The target, a TfoX N-terminal domain-containing protein from Balneolaceae (possibly one domain of it): MSYNSKLEDRIDHFFIDNELLEKKKQMGGVGWLINGNMCFGIFEDLLVVRFEESIARSLVSKKGVSLFEQEQDDLNGFISLEPIIYNNNKAFRKFLTHSFDYTSTLPAKEHDDTRNLDLDL

The starting binder, a nanobody (VHH): QVQLQESGGGLVQAGGSLRLSCTTSGFTSSLNKVSWFRQAPGEEREFVGAIRLSDGSTYYADSVKGRFTISRDNAKNTFYLQMNSLKTEDTAVYYCAAGSNSSIRSRFFFFWDYWGQGTQVTVSS

Here is the predicted structure of the unmutated complex.
Amino acid sequence: MSYNSKLEDRIDHFFIDNELLEKKKQMGGVGWLINGNMCFGIFEDLLVVRFEESIARSLVSKKGVSLFEQEQDDLNGFISLEPIIYNNNKAFRKFLTHSFDYTSTLPAKEHDDTRNLDLDL
Amino acid sequence: QVQLQESGGGLVQAGGSLRLSCTTSGFTSSLNKVSWFRQAPGEEREFVGAIRLSDGSTYYADSVKGRFTISRDNAKNTFYLQMNSLKTEDTAVYYCAAGSNSSIRSRFFFFWDYWGQGTQVTVSS
């Protein structure tokens, strides 16, 4: 595993009994999706969370927060949180809850899904 | 709805070349990136490379860097994967995928929103 498994356990516990999140694993990372929409994930020691793009951009002024895999002029609603952010339990809960709430508003992806992906995702 | 269709797969000898095509249709104005993935039997789906639509930047997996090239034909909404110096290890079903965020370095399939049905490439020794 090349991602923080203790952080994975924290997320699983925080969302215990949640029926909307579908967890998918790939070597090097894990993602949680809502109706086929990537919501948050773990890559190495980074917690990546989805927000509306303008909100994501407003958050990256804070130390330990950056745009995920940023290139110049990227349109990107994903931010990366370093341990200094997610080791604070209040911040951890706030970022995950807001990301969950935002991503739940997105249209479902009816076909992103099963025809071209591993079924054990 | 965005639709992707791959073509150009087939049988080729090791050391040979093959060019795959991916044609996009539907509401493509929201797309910011296109990629190629491949999957061999019993393996995870593997990132091959991607192109960012805004500036044409490309990014490749180490296993294909220098051998494979992604390009775009803007007039036809078609994307190509040129595969040179093919090896038997390149045998796989090749998929094109597309997404709305602009990061092309994500090798994780769950960041790619739309997928084609795949085309088989078989490299014989």
């Amino acid at each position: 595993m090349s991602y923080n498994s203790k952080l994975e356990d924290r997320i699983d516990h925080f969302f215990i009994d949640n029926e909307l999140l579908e967890k998918k694993k790939q070597m090097g990372g894990v993602g949680w999706l809502i109706n086929g929409n990537m919501c948050f994930g773990i890559f190495e020691d980074l917690l990546v969370v989805r927000f509306e793009e303008s909100i994501a951009r407003s958050l990256v002024s804070k130390k330990g927060v950056s745009l995920f895999e940023q290139e110049q002029d990227d349109l990107n609603g994903f931010i990366s949180l370093e341990p200094i952010i997610y080791n604070n339990n209040k911040a951890f809960r706030k970022f995950l809850t807001h990301s969950f709430d935002y991503t739940s508003t997105l249209p479902a992806k009816e076909h992103d899904d099963t025809r071209n992906l591993d079924l054990d995702l | 709805q965005v639709q992707l269709q791959e073509s150009g797969g087939g049988l080729v000898q090791a050391g040979g070349s093959l060019r795959l095509s991916c044609t996009t249709s539907g509401f493509t104005s929201s797309l910011n990136k296109v990629s190629w993935f491949r999957q061999a039997p019993g393996e995870e789906r593997e990132f091959v490379g991607a192109i960012r639509l805004s500036d044409g930047s490309t990014y490749y997996a180490d296993s294909v860097k220098g051998r494979f090239t992604i390009s775009r034909d803007n007039a036809k909404n078609t994307f190509y994967l040129q595969m040179n110096s093919l090896k038997t290890e390149d045998t796989a079903v090749y998929y094109c995928a597309a997404g709305s965020n602009s990061s092309i370095r994500s090798r994780f399939f769950f960041f790619w929103d739309y997928w084609g049905q795949g085309t088989q490439v078989t490299v014989s020794s």

The site centred on the target's strands, where Val30, Leu33, Met38, Phe43 and Phe78 offered a largely nonpolar surface beside Lys24 and Gln26. An adjoining target loop carried the acidic Glu69, Glu71 and Asp74. The nanobody met this site mainly through CDR3, its third variable loop, with further contacts from CDR2 and the framework. Residues are numbered sequentially along each chain, not by an antibody scheme.

Every structure and every effect on binding described here was computed, not measured. Each variant was made from the running best, initially the starting design, and compared with it.

The first variant carried F110I. The binder's Phe110, in CDR3, had rested against target Lys24, Val30, Gly31, Leu33, Met38 and Phe43. With isoleucine there, the nanobody was predicted to bind far worse, and it could no longer be placed reliably on the target. Isoleucine is also hydrophobic, but its short, branched side chain probably could not cover the surface that a flat ring had spanned.

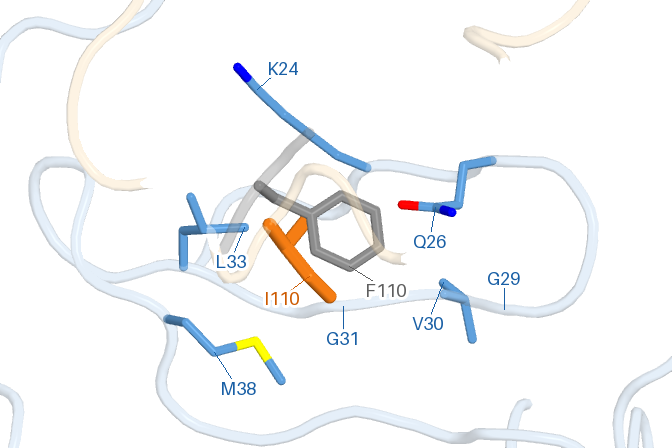
F110I, with the old side chain in gray, the new one in orange, and target residues including Lys24, Val30, Leu33 and Met38 in blue. Dashes in these pictures mark polar contacts in a single prediction; the text counts only contacts that most of the models share.

F110E replaced the same ring, lying across the target's strands, with glutamate. This variant came out far behind in the prediction and had no trustworthy binding pose. Burying a carboxylate strips it of water, and the mostly nonpolar patch probably offered little in return, even with target Lys24 nearby.

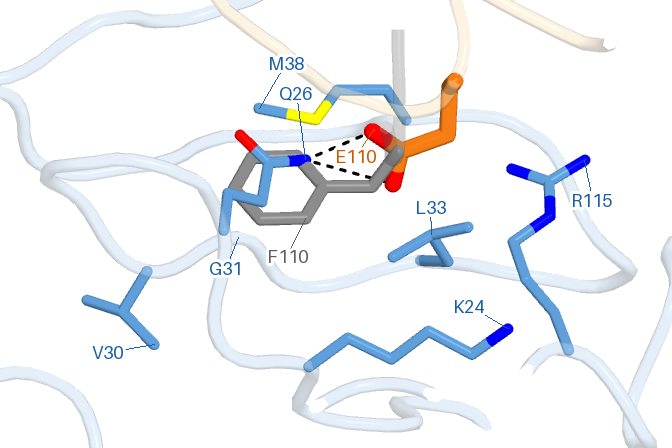
F110E among target Lys24, Gln26, Val30, Leu33 and Met38.

F108G removed the side chain of another CDR3 phenylalanine, which had lain against target Gln26, Gly28, Gly29 and Phe43. The mutation was expected to hurt severely, and the arrangement of the complex became uncertain. Glycines on a target leave backbone exposed for a ring to lie on, and the binder presumably lost that packing while its own loop grew more flexible.

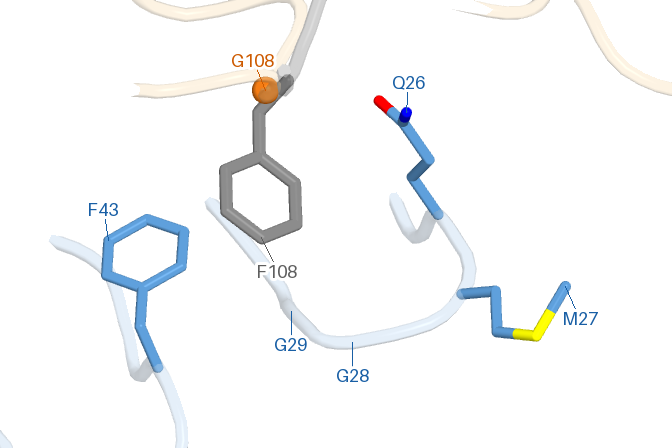
F108G laid onto the earlier design's pose, beside target Gln26, Gly28, Gly29 and Phe43.

N101S shortened the binder's Asn101, a CDR3 residue that had only grazed target Leu75 and Phe78. By the model, the variant was far less likely to bind, and no dependable pose emerged. Such light contacts did not explain so large a loss, although asparagine may have helped to shape the loop.

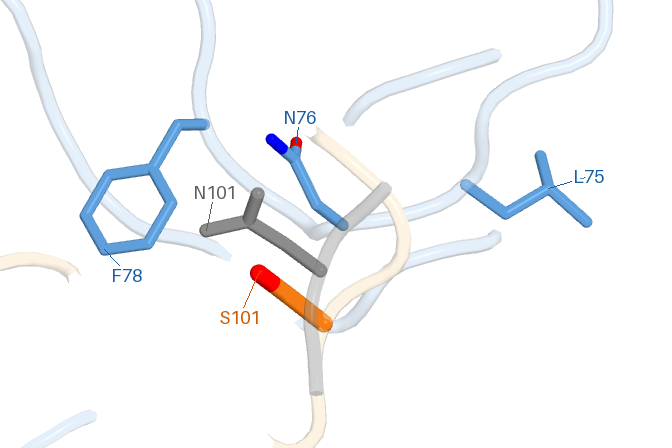
N101S near target Leu75, Asn76 and Phe78.

F109P altered a CDR3 residue with two roles: Phe109 had packed against target Lys24 and Gln26, and its backbone had hydrogen-bonded to Gln26. The modelled interface deteriorated sharply, leaving no clear placement for the nanobody. Proline lacks an amide hydrogen and restricts the backbone, so it may have disturbed the hydrogen bond as well as removing the aromatic ring.

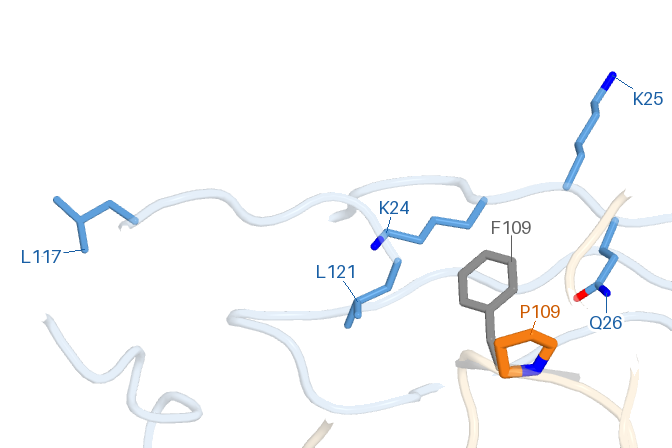
F109P with target Lys24, Lys25 and Gln26.

F109I put isoleucine in place of that ring beside target Lys24 and Gln26. Binding was predicted to be far worse, again without a reliable pose. Isoleucine retains the backbone amide hydrogen, so the result suggested that the side chain mattered in its own right.

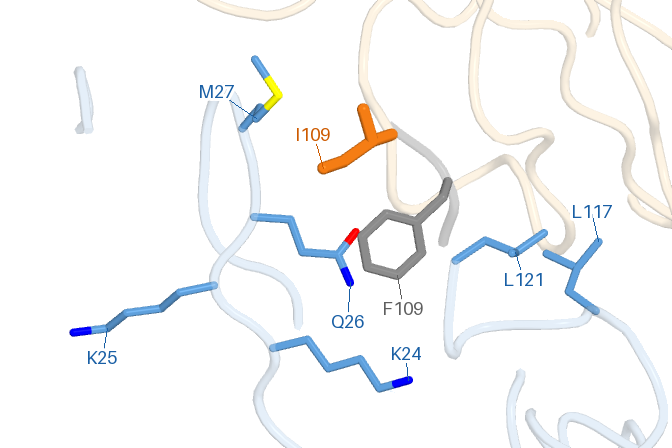
F109I beside target Lys24, Lys25, Gln26 and Met27.

F109M brought a flexible, unbranched side chain to the same contact with target Lys24 and Gln26. It fell far behind the running best in the prediction, and the model settled on no convincing complex. Hydrophobic character alone seemed insufficient here, perhaps because a broad, rigid ring lay better along those long target side chains.

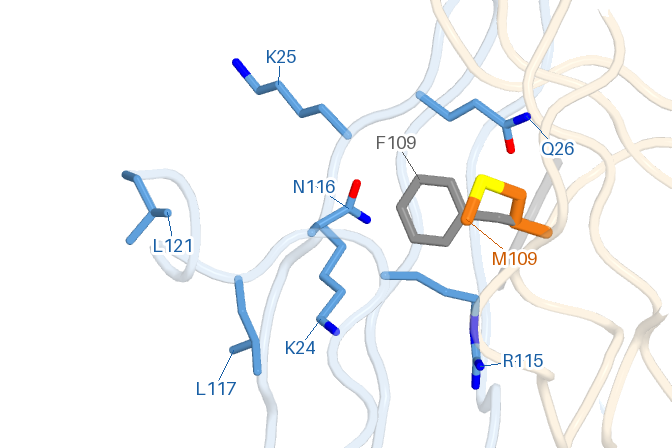
F109M with target residues including Lys24, Lys25, Gln26 and Leu117.

F108L substituted leucine for the binder's ring over target Gln26, Gly28, Gly29 and Phe43. The model rated this variant much less likely to bind and could not position it with confidence. Leucine keeps much of the nonpolar bulk, so the missing feature was plausibly a flat face to set against the target's glycines and Phe43.

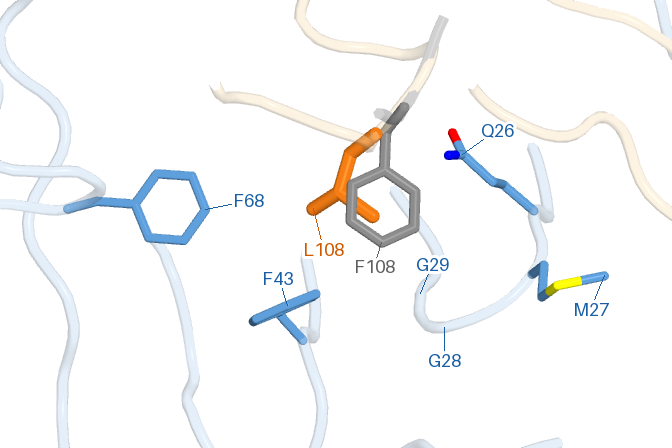
F108L near target Gln26, Gly28, Gly29, Phe43 and Phe68.

S103T added a methyl group to Ser103 of CDR3, which had made only glancing contact with target Glu69. The variant came out about level in the prediction and was not carried forward. Thr103 hydrogen-bonded to target Glu69 and packed against Glu71. These contacts brought no evident gain, possibly because polar groups on a surface are already well served by water.

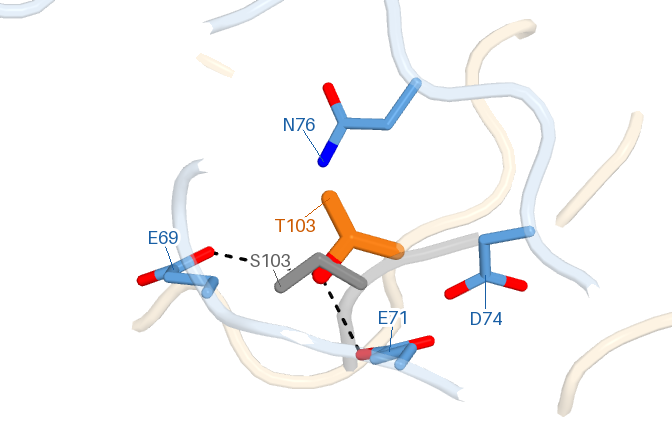
S103T alongside target Glu69, Glu71, Asp74 and Asn76.

S106K placed a long, positively charged side chain in CDR3, where the backbone of Ser106 had hydrogen-bonded to target Glu69. This variant was predicted to bind worse. Lys106 lay against target Phe68, the hydrogen bond was gone, and the nanobody shifted on the target. The lysine formed no salt bridge despite the acidic loop nearby, and its bulk may have forced the shift.

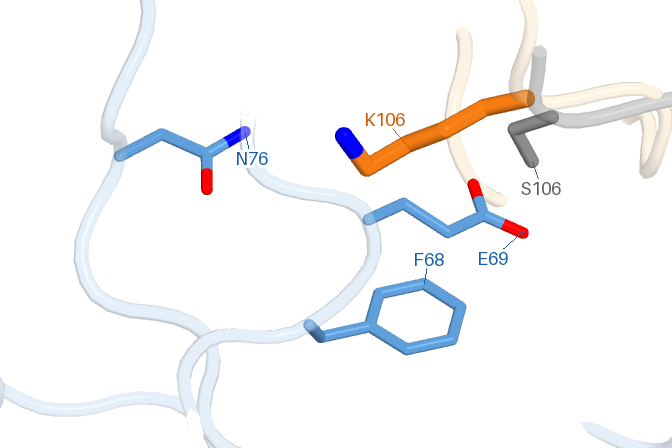
S106K with target Phe68, Glu69 and Asn76.

F108R introduced arginine where the binder's phenylalanine had covered target Gln26, Gly28, Gly29 and Phe43. The modelled interface deteriorated greatly, and no pose could be trusted. Arginine has a flat tip, but it is charged and sits on a flexible chain, probably a poor match for this uncharged patch. Together with glycine and leucine, it pointed to a preference for the aromatic ring.

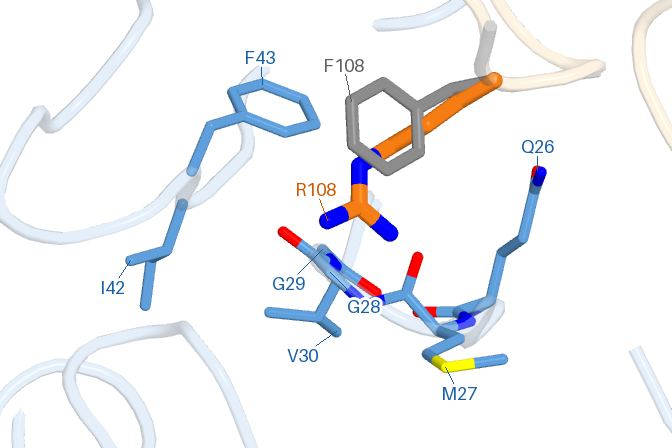
F108R laid onto the earlier design's pose, with target Gln26, Gly28, Gly29, Ile42 and Phe43.

D113Y changed the binder's Asp113, near the end of CDR3, which had packed against target Lys109 and formed a salt bridge with it. The mutation was expected to hurt badly, and the variant's position was unresolved. Neutral tyrosine could not preserve the charge pair, and its size may also have disturbed the base of the loop.

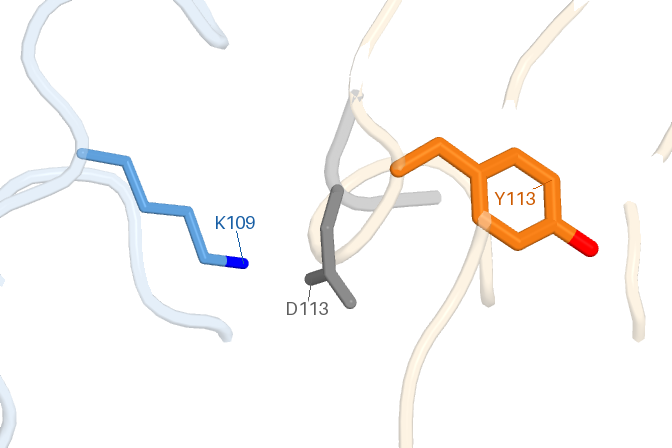
D113Y laid onto the earlier design's pose, next to target Lys109.

S102G removed the side chain of Ser102 in CDR3, which had hydrogen-bonded to target Asp74. The variant was predicted to bind far better and replaced the starting design as the running best. Gly102 made a backbone-to-backbone hydrogen bond with target Leu75. The binder's Asn101 gained hydrogen bonds to target Glu53 and the backbone of Gly77, while its CDR2 residue Arg52 packed against target Asp74. Glycine takes up little room and permits backbone angles that other residues resist, which probably let the two loops fit more closely.

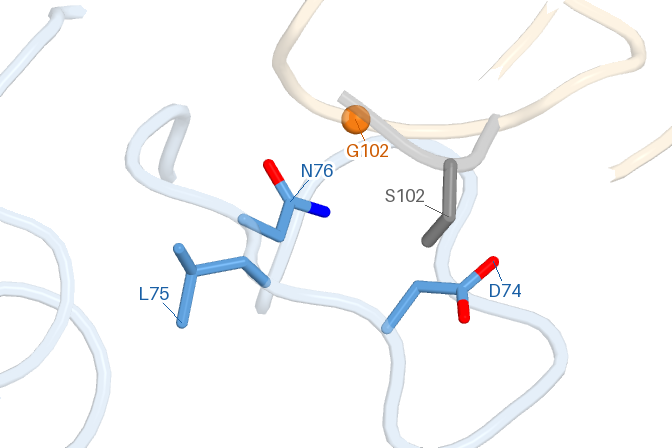
S102G beside target Asp74, Leu75 and Asn76.

S100D, made with Gly102 in place, put a negative charge at a CDR3 position where serine had had no lasting contact with the target. The modelled interface improved, and this variant became the running best. Asp100 formed a salt bridge with Arg50 on a target strand, and the binder's Arg52 gained packing against target Glu71. The likely benefit was that a previously unengaged position now complemented a target charge.

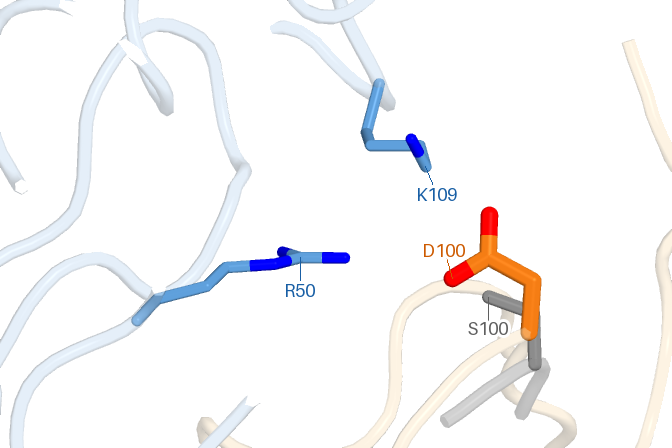
S100D with target Arg50 and Lys109.

G102D put aspartate in place of the binder's glycine, whose backbone had bonded to that of target Leu75. It came out far behind in the prediction. Asp102 only brushed target Asp74 and Leu75, and the binder's Arg52 lost its salt bridge to Glu71 and its packing against Glu71 and Asp74. Contacts gained elsewhere, including a salt bridge from binder Asp113 to target Lys109, did not compensate. A side chain here probably obstructed the close approach of the loops, and an acidic one may also have been repelled by target Asp74.

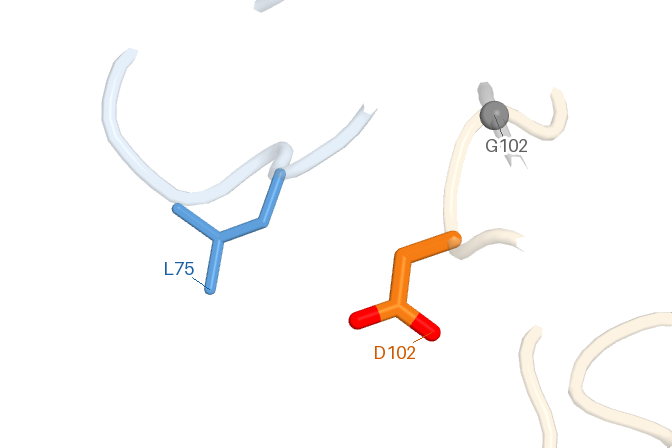
G102D near target Leu75, with the old binder laid onto the new pose.

D100Y exchanged the binder's aspartate, salt-bridged to target Arg50, for tyrosine. By the model, this made binding less likely, so Asp100 stayed. Tyr100 still reached Arg50, but through a hydrogen bond. A neutral partner presumably offered the arginine less than a carboxylate had.

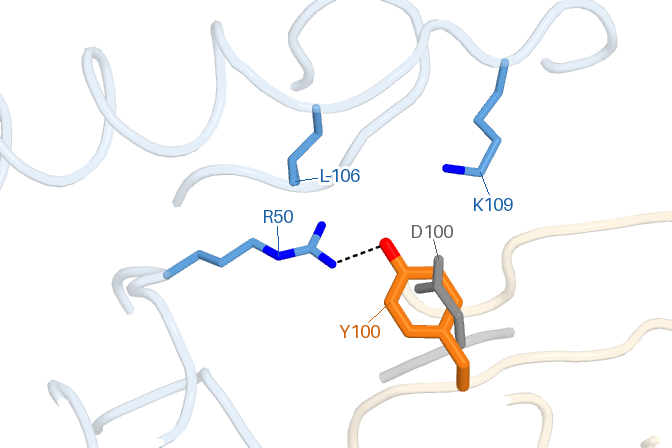
D100Y among target Arg50, Leu106 and Lys109.

F110L changed the binder's Phe110, which in the running best lay against target Lys24, Lys25, Val30, Gly31, Leu33 and Met38. The variant was predicted to bind much worse. Leu110 touched target Lys24, Gln26, Val30 and Phe43 and made a backbone hydrogen bond to Gln26, but did not reach Lys25, Gly31, Leu33 or Met38. Other contacts rearranged too: binder Phe108 gained target Phe68, for example, while binder Arg107 lost its backbone bond to Gln26. As with isoleucine, a smaller aliphatic side chain seemed unable to fill the ring's place.

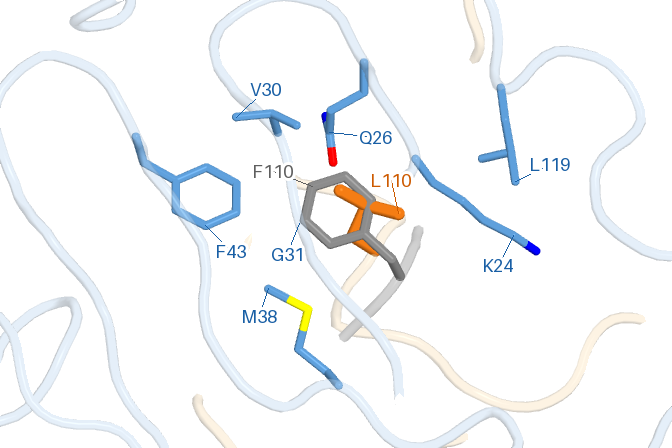
F110L with target Lys24, Gln26, Val30, Gly31, Met38 and Phe43.

F109R set arginine where the binder's Phe109 had packed against target Lys24 and Gln26 and bonded to Gln26 through its backbone. The mutation was expected to hurt and was not kept. Arg109 preserved the backbone bond and added hydrogen bonds to target Gln26 and the backbone of Lys25, which apparently did not repay the lost ring packing. The setback was milder than the others at this position, but those variants had lacked Asp100 and Gly102, so arginine was not necessarily the better substitute.

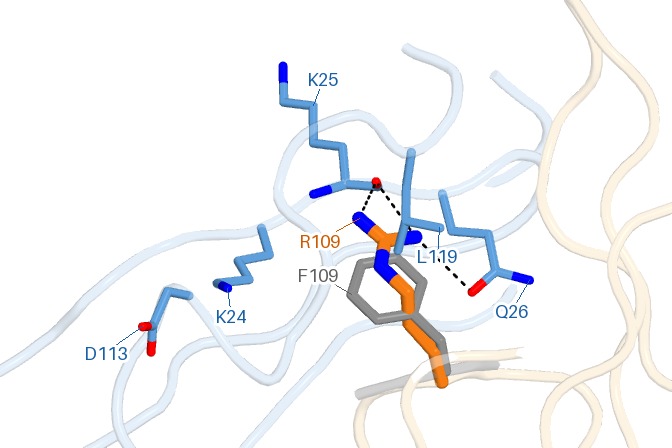
F109R beside target Lys24, Lys25 and Gln26.

The best design overall carried S100D and S102G. It was predicted to bind far better than the start, and its interface was modelled with confidence.

Its sequence: QVQLQESGGGLVQAGGSLRLSCTTSGFTSSLNKVSWFRQAPGEEREFVGAIRLSDGSTYYADSVKGRFTISRDNAKNTFYLQMNSLKTEDTAVYYCAAGDNGSIRSRFFFFWDYWGQGTQVTVSS

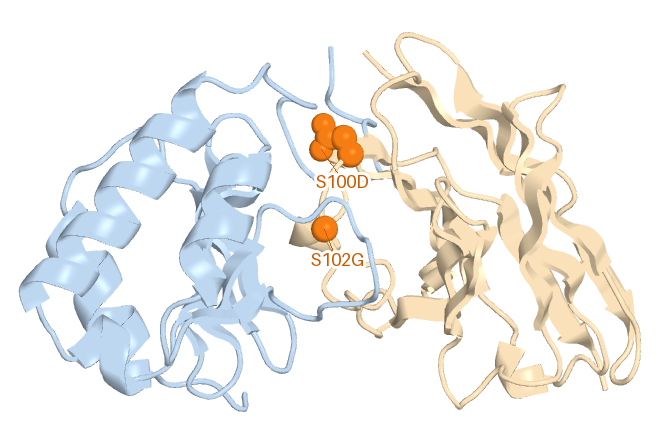
The whole final complex, with the target in pale blue, the binder in pale orange, and the side chains that differ from the start as orange spheres.

For this target, the predictions favored a CDR3 with an aromatic core: Phe108 over target Gly28, Gly29 and Phe43, Phe109 along Lys24 and Gln26, and Phe110 across Val30, Gly31, Leu33 and Met38. The binder's Phe111 extended this packing to target Phe68 and Phe78, though it was never varied.

Around that core, they favored matched charges and a close backbone fit: an acidic residue at binder position 100 facing target Arg50, asparagine at 101 within reach of Glu53 and Gly77, and glycine at 102 against the backbone of Leu75. The binder's Arg52 and Arg105 paired with the target's acidic loop, although neither was tested by mutation, and position 103 accepted serine or threonine about equally.

The changes to avoid in the binder, by these predictions, were non-aromatic residues at 108 to 110, even hydrophobic ones, along with a side chain at 102, serine at 101, a bulky lysine at 106, and tyrosine in place of aspartate at 100 or 113.